# Shaping a nanobody against a bacterial TUDOR domain protein

The target was a hypervirulence associated TUDOR domain-containing protein from the Pseudomonas syringae group, possibly just one domain of it.

Target sequence: MTTAFNVGDAVRWNSEAGEIHGKVSKVHVKDVTFMGKHRPASKDAPQYEVKSDKTGHSALHHEGALEHA

Starting nanobody: QVQLQESGGGLVQAGGSLRLSCAASGHTFSIEVTGWFRQAPGKEREFVGAIDWSGADTSYADSVKDRFTISRDNAKNTVYLEMNNLKPEDTAVYYCAASRDLFIDVRSASKYDYWGQGTQVTVSS

Predicted starting complex, target first:
């Protein structure tokens, strides 16, 4: 199984503060708890932990929210 | 390197409202999660709720869900706890806390790196 993004990939995504550039830090292919809530994840629909290059802040996004940078 | 200061506590009648503030200073960009906890005399510290750095995600203890709201003002480096329909069992010292790690069990006090000194909330009948 190949995911669209891999750990270490340079990515970009949008936030309320604007476009963020960072890297994938982890790929979830099973459901994950995030901020006390379940987030569904599977091999076909992973959830990606990402970390901003500029601020170091983390986020969790599905494939459709990320682009290769 | 991060300092947290709560304010807004006080005495309020049952059914009333209060808004607490948690002002952060220092290396505030390192904060990923801000949580609110409370502790009544003779009881263990209890999770109230949490908000992530972006403000997009929140979590609440069942006992306060639908009565309390957490929000943040990024321009002021401040997180708020808006408490509505207050009950005598909400009486406690309220603490804000901050973690440098987003992917923690937000309900666990031991996961938080920085703590404020607390502010007393007293709800009278």
């Amino acid at each position: 199984m190949t995911t669209a993004f891999n750990v270490g990939d340079a990515v970009r995504w949008n936030s309320e503060a604007g476009e963020i550039h960072g890297k994938v830090s982890k790929v979830h292919v099973k459901d994950v708890t995030f901020m006390g809530k379940h987030r569904p994840a599977s091999k076909d629909a992973p959830q990606y932990e990402v970390k901003s290059d500029k601020t170091g802040h983390s986020a969790l996004h599905h494939e459709g929210a990320l682009e290769h940078a | 390197q991060v300092q947290l200061q709560e304010s807004g506590g006080g005495l309020v009648q049952a059914g009333g409202s209060l808004r607490l503030s948690c002002a952060a200073s220092g290396h505030t960009f390192s904060i990923e999660v801000t949580g609110w906890f409370r502790q009544a005399p003779g009881k263990e510290r209890e999770f109230v709720g949490a908000i992530d750095w972006s403000g997009a995600d929140t979590s609440y203890a069942d006992s306060v869900k639908d009565r309390f709201t957490i929000s943040r003002d990024n321009a002021k480096n401040t997180v708020y706890l808006e408490m509505n329909n207050l009950k005598p069992e909400d009486t406690a010292v309220y603490y804000c806390a901050a973690s440098r790690d987003l992917f923690i069990d937000v309900r666990s006090a031991s996961k938080y790196d920085y703590w404020g000194q607390g502010t007393q909330v007293t709800v009278s009948s």

The site lay on strands bearing the target's F34, E49, H57, S58 and L60, and on a loop bearing M35. The binder approached with all three binding loops, CDR1 to CDR3. Numbering is sequential along each chain rather than by antibody convention.

All structures and changes in binding were computed, not measured. Each variant was built from and compared with the parent, the best design up to that point.

## 1. F29S+F103V

The binder's F29 (CDR1) made a backbone hydrogen bond to target H57, while F103 (CDR3) lay against target F34, E49, S58 and L60. The variant's predicted grip was tighter, and it became the parent.

S29 only grazed the target, but binder I31 now made a backbone bond to H57, and binder D57 formed a salt bridge with target K37. V103 met target H28, V32, E49 and L60. Compact valine may have suited this patch, although neither mutation was tested alone.

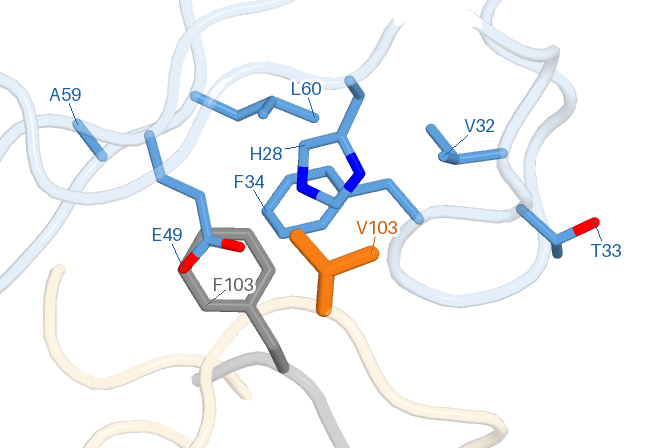
F103V near target H28, V32, F34 and L60, with the old side chain gray, the new one orange and target residues blue. Only one of the repeated predictions is pictured each time, with dashes for its possible hydrogen bonds; the text follows the consensus of the predictions, so the two can differ.

## 2. S59A+S108D

Binder S59 (CDR2) brushed target M35 and G36, and S108 (CDR3) had no lasting contact. In silico, affinity declined, and the parent was kept. Both positions touched the target as little as before, leaving the decline unexplained.

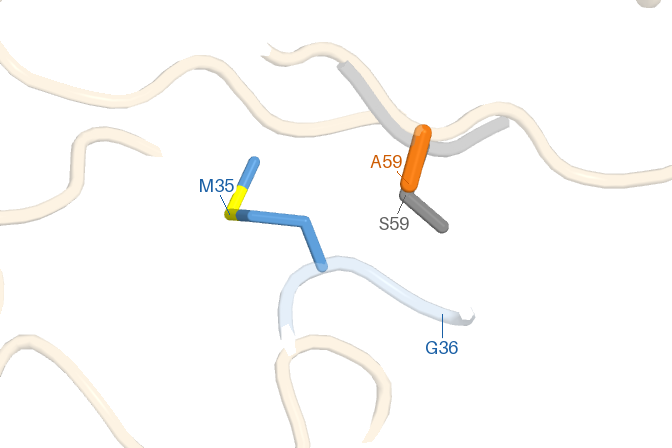
S59A beside target M35 and G36.

## 3. D52K+V106L

Binder D52 (CDR2) and V106 (CDR3) both rested against target M35. The prediction was a large regression, and no reliable binding pose emerged. Reversing a charge or adding bulk may have disturbed the fit around the methionine.

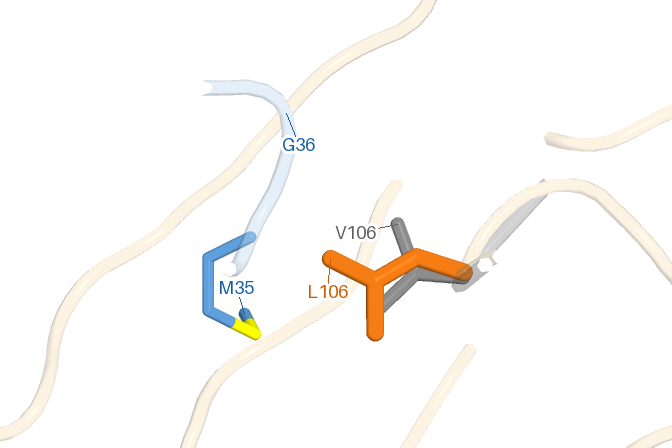
V106L overlaid on the parent's pose, near target M35 and G36.

## 4. S29H+A50M

Binder S29 skimmed target T55, G56 and H57, while A50 (CDR2) lightly touched target M35. The modelled interface became far weaker, with no dependable pose. Both side chains had grown, so crowding was a possible cause.

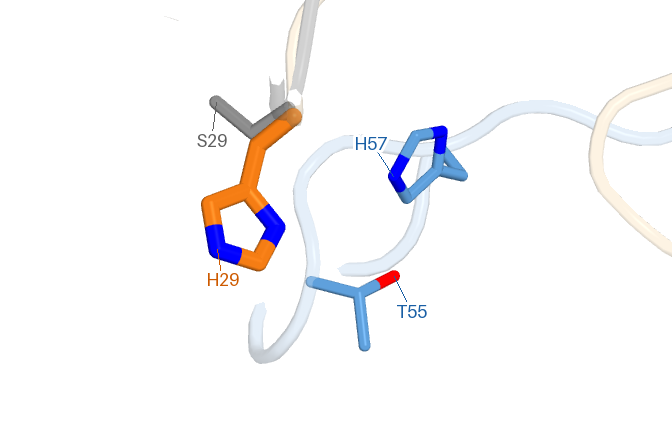
S29H overlaid on the parent's pose, near target T55 and H57.

## 5. A50T+L102F

Binder A50 lay at the edge of target M35, and L102 (CDR3) pressed against target F34, S58 and A59. By prediction, this looked like a long step backward. The complex could not be placed with confidence; either branched threonine or the rigid phenyl ring may have needed more room than was available.

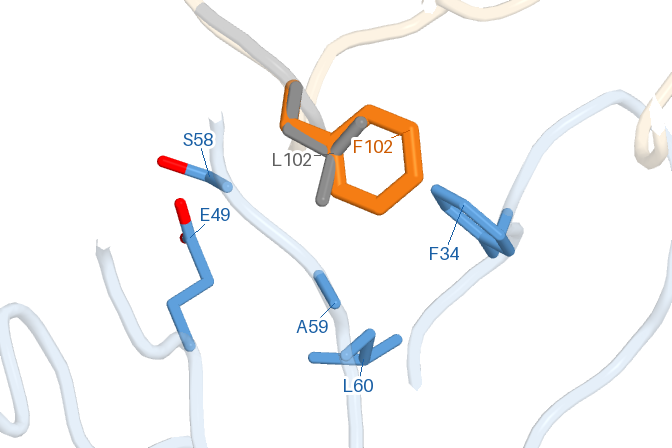
L102F overlaid on the parent's pose, near target F34, S58 and A59.

## 6. L102F+V103F

These neighboring binder residues covered target F34, S58 and A59 (L102) and H28, V32, E49 and L60 (V103). The computed grip was much looser, without a trustworthy pose. The starting design had docked with F103, which cast suspicion on F102 or on having two adjacent rings.

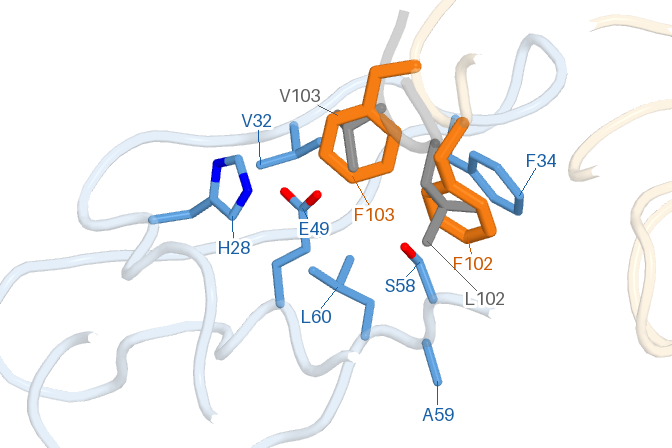
L102F+V103F near target V32, F34, E49 and L60.

## 7. V103L

Binder V103 sat against target H28, V32, E49 and L60. Predicted affinity fell relative to the parent. Leucine gained target F34 but lost E49. Since both side chains are hydrophobic, this single mutation suggested that shape mattered, with the shorter valine fitting better.

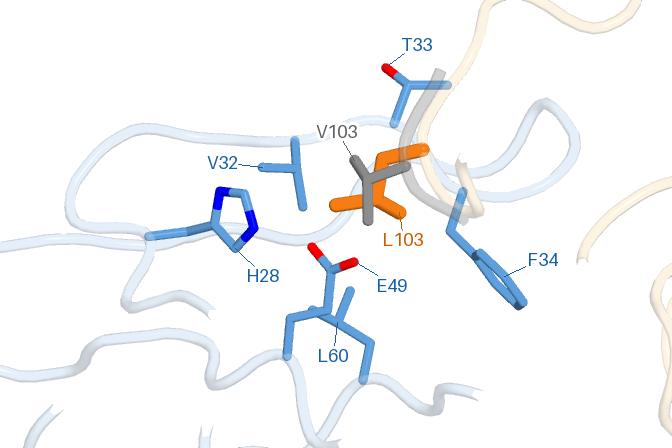
V103L among target H28, V32, F34, E49 and L60.

## 8. T28S+I51F

Binder T28 (CDR1) made glancing contact with target H57, as did I51 (CDR2) with target M35. The variant regressed sharply in the calculation and had no credible pose. Such light contacts explained little, although position 51 usually points into a nanobody's core, where a ring might distort CDR2.

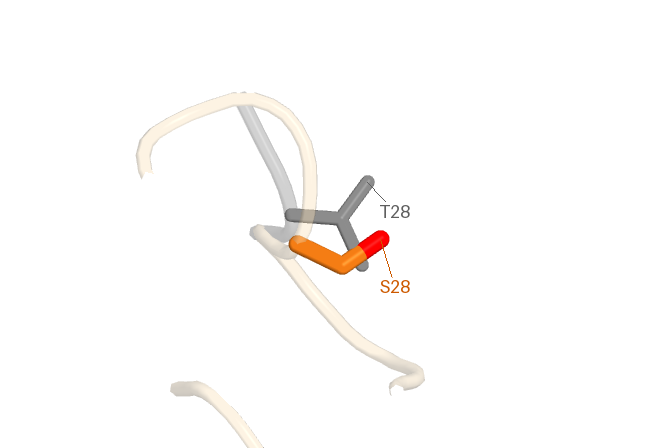
T28S overlaid on the parent's pose, with no target residue near enough to draw.

## 9. E32Y+L102N

Binder E32 (CDR1) lay against target H57 and hydrogen-bonded to S58, including its backbone. Binder L102 covered target F34, S58 and A59. The interface was predicted to weaken greatly, and the pose was uncertain. Losing the carboxylate that accepted those bonds, or setting a polar amide against F34, could each have been costly.

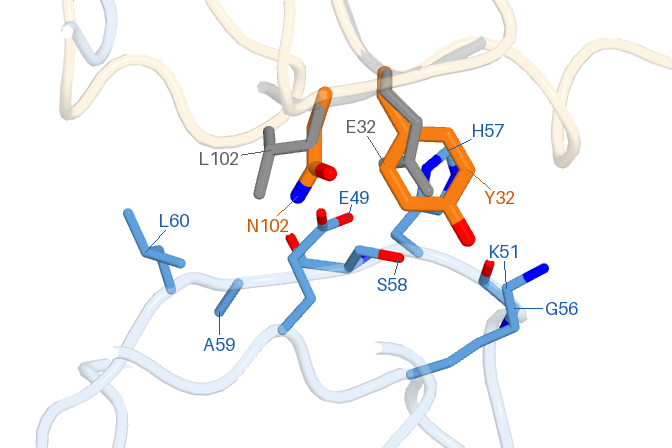
E32Y+L102N overlaid on the parent's pose, near target H57, S58 and A59.

## 10. I51F+T58R

Binder I51 and T58 (CDR2) both brushed target M35, and T58 also grazed target K37. In the model this looked like a major setback, with no convincing pose. Arginine might have repelled K37, but I51F, now in its second disrupted variant, was also suspect.

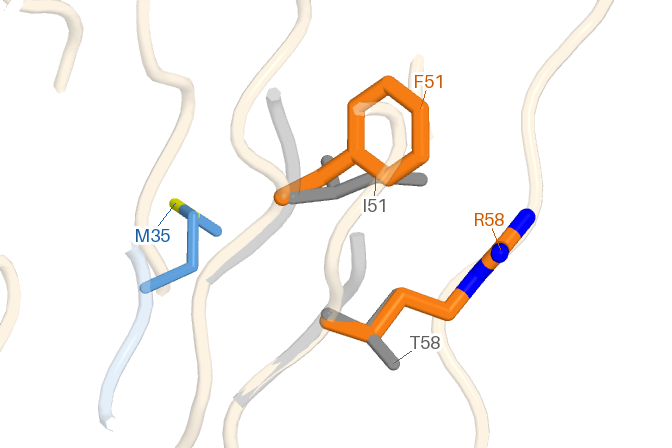
I51F+T58R overlaid on the parent's pose, near target M35.

## 11. S54G

Binder S54 (CDR2) had no persistent contact with the target. The predicted grip was far tighter, and this variant became the parent.

G54 only skimmed target H57 and S58. Elsewhere, binder L102 gained target E49, while binder V33 left target M35 and the salt bridge to target K37 disappeared. Glycine lacks a side chain and permits unusual backbone angles, so it probably helped indirectly, by letting the loop settle closer.

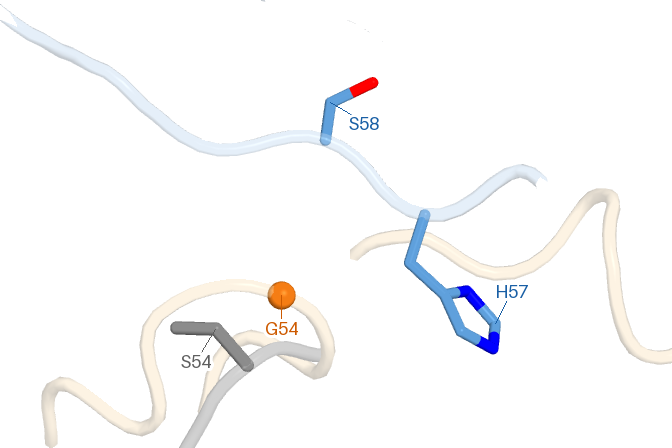
S54G near target H57 and S58, with the previous binder overlaid on the new pose.

## 12. E32W+I51R

Binder E32 still hydrogen-bonded to target S58, and I51 lay just within reach of target M35. Computed affinity dropped steeply, and no reliable pose was found. Tryptophan could not reproduce the carboxylate's bonds, and arginine may have brought charge into the binder's core.

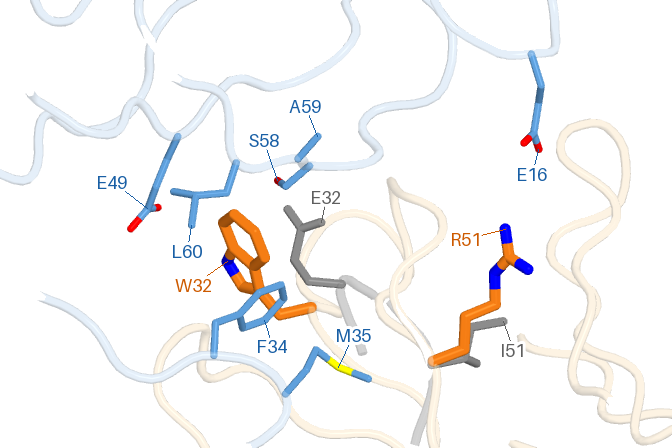
E32W+I51R near target F34, M35 and S58.

## 13. I31R+L102F

Binder I31 (CDR1) made a backbone hydrogen bond to target H57, and L102 contacted target F34, E49, S58 and A59. The modelled result was a large regression.

R31 lost the hydrogen bond. F102 added target L60 and binder E32 gained a salt bridge to target K51, but binder V103 lost target V32. The ring may have displaced its neighbor, though the missing bond could equally have been responsible.

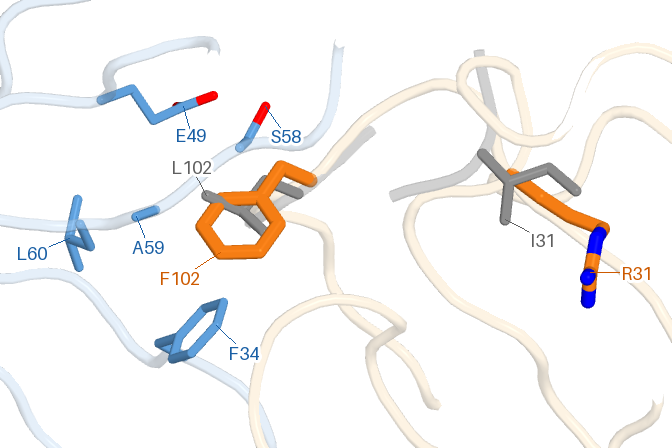
I31R+L102F near target F34, E49, S58 and L60.

## 14. A56E+S59A

Binder A56 (CDR2) made no steady contact, whereas S59 now rested on target M35. The computed interface became stronger, and both mutations passed into the parent.

E56 lay against target E16 and hydrogen-bonded to its backbone, apparently offsetting the repulsion between like charges. Binder A59 kept the M35 contact, a reasonable setting for a methyl group. S59A had also appeared in the weaker variant 2, so its own contribution remained uncertain.

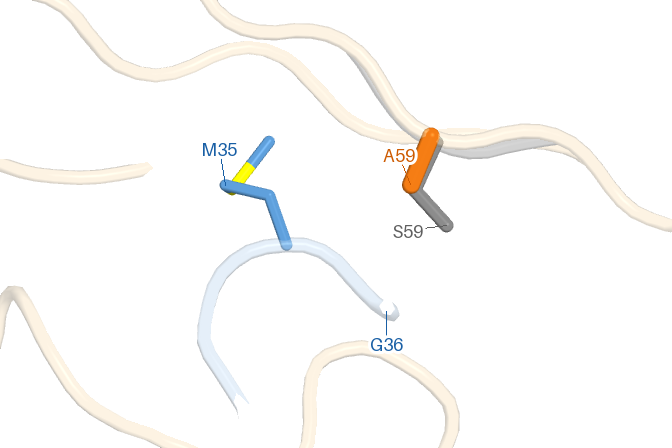
S59A next to target M35 and G36.

## 15. G54S+A59S

Binder G54 grazed target H57, S58 and A59, while binder A59 lay on target M35. Restoring both serines looked, in silico, like a large step backward.

S59 still met M35, but S54 lost touch with the target. Binder L102 lost target E49 and L60, and V103 lost target V32. Together with variant 11, this suggested that glycine in CDR2 helped seat CDR3.

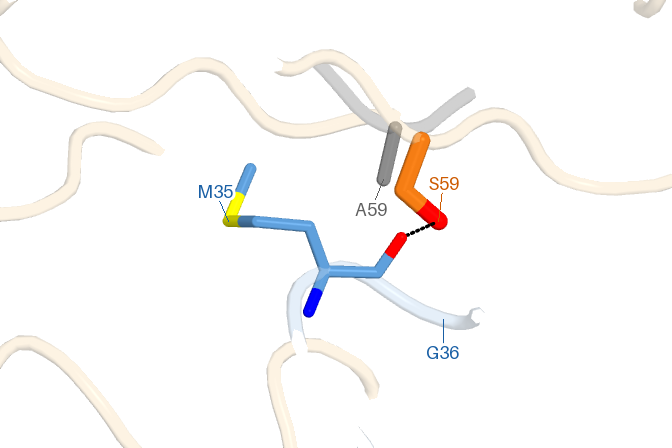
A59S beside target M35 and G36.

## 16. G55V+V103L

Binder G55 (CDR2) brushed target S58 and A59, and V103 contacted target H28, V32, F34, E49 and L60. The predicted grip was looser than the parent's.

V55 reached target F34 and the salt bridge to target K37 returned, but binder E56 left target E16, and L103 lost E49 and L60. Valine may have reshaped CDR2, while leucine had already been unfavorable alone.

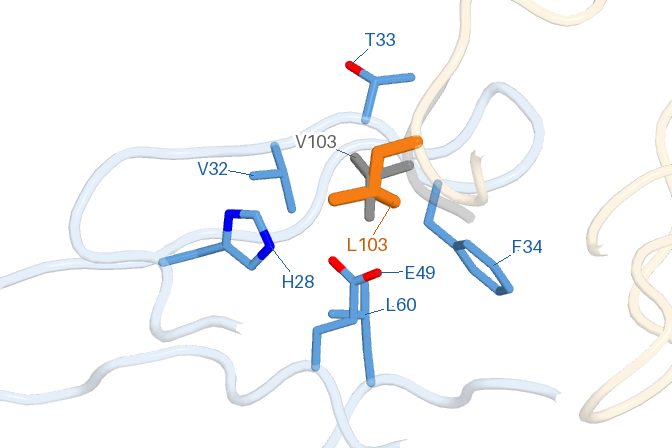
V103L near target H28, V32, F34, E49 and L60.

## 17. A50N

Binder A50 made only slight contact with target M35. Affinity declined severely in the prediction, leaving no dependable pose. This mutation stood alone, and it echoed the variants containing methionine or threonine here. All three exceed alanine in size, suggesting that space was tight.

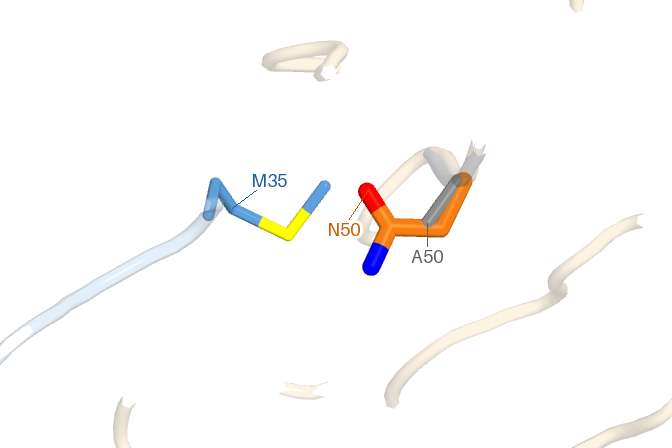
A50N overlaid on the parent's pose, near target M35.

## 18. I31T+E56R

Binder I31 and E56 hydrogen-bonded to target H57 and E16, respectively. The calculation showed a large regression from the parent.

T31 preserved its backbone bond, but R56 left E16 and merely grazed target H61. Binder L102 also lost target E49, and V103 lost target V32. The opposite charge produced no salt bridge, so reaching E16's backbone may have mattered more, although I31T could have contributed.

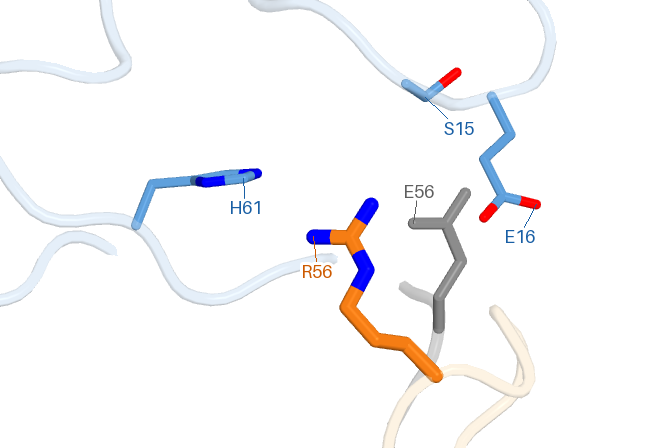
E56R near target S15, E16 and H61.

## What the target wants from a binder

The best design was variant 14, carrying F29S, S54G, A56E, S59A and F103V. It was predicted to bind far better than the start, with a confidently modelled interface.

Final sequence: QVQLQESGGGLVQAGGSLRLSCAASGHTSSIEVTGWFRQAPGKEREFVGAIDWGGEDTAYADSVKDRFTISRDNAKNTVYLEMNNLKPEDTAVYYCAASRDLVIDVRSASKYDYWGQGTQVTVSS

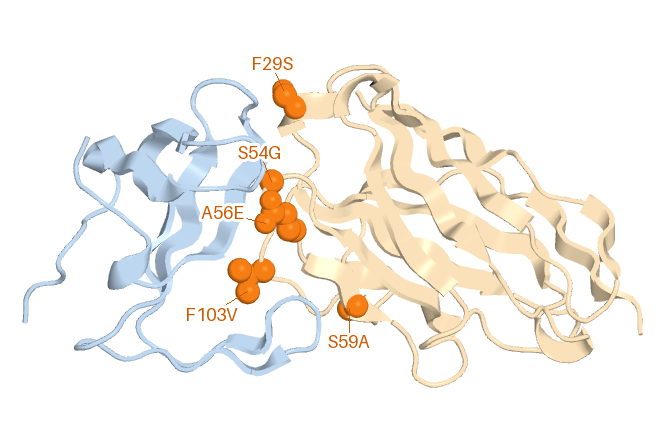
The final complex, with the target pale blue, the binder pale orange and the mutated side chains as orange spheres.

The predictions favored compact aliphatic side chains in CDR3: binder L102 and V103 covered the target patch formed by H28, V32, F34, E49 and L60. In CDR1, they favored retaining binder I31's backbone bond to target H57 and the E32 carboxylate at target S58. Binder W53 also lay against H57, while binder D57, A59 and V106 surrounded target M35.

In CDR2, the clearest preferences were glycine at 54 and alanine at 50. Glutamate at 56, reaching target E16's backbone, had support only from paired mutations.

The predictions argued against leucine at binder position 103 and, less directly, against rings at 32 and 102 or bulkier residues at 51. Overall, they favored small, well-fitted side chains and preserved hydrogen bonds over added bulk.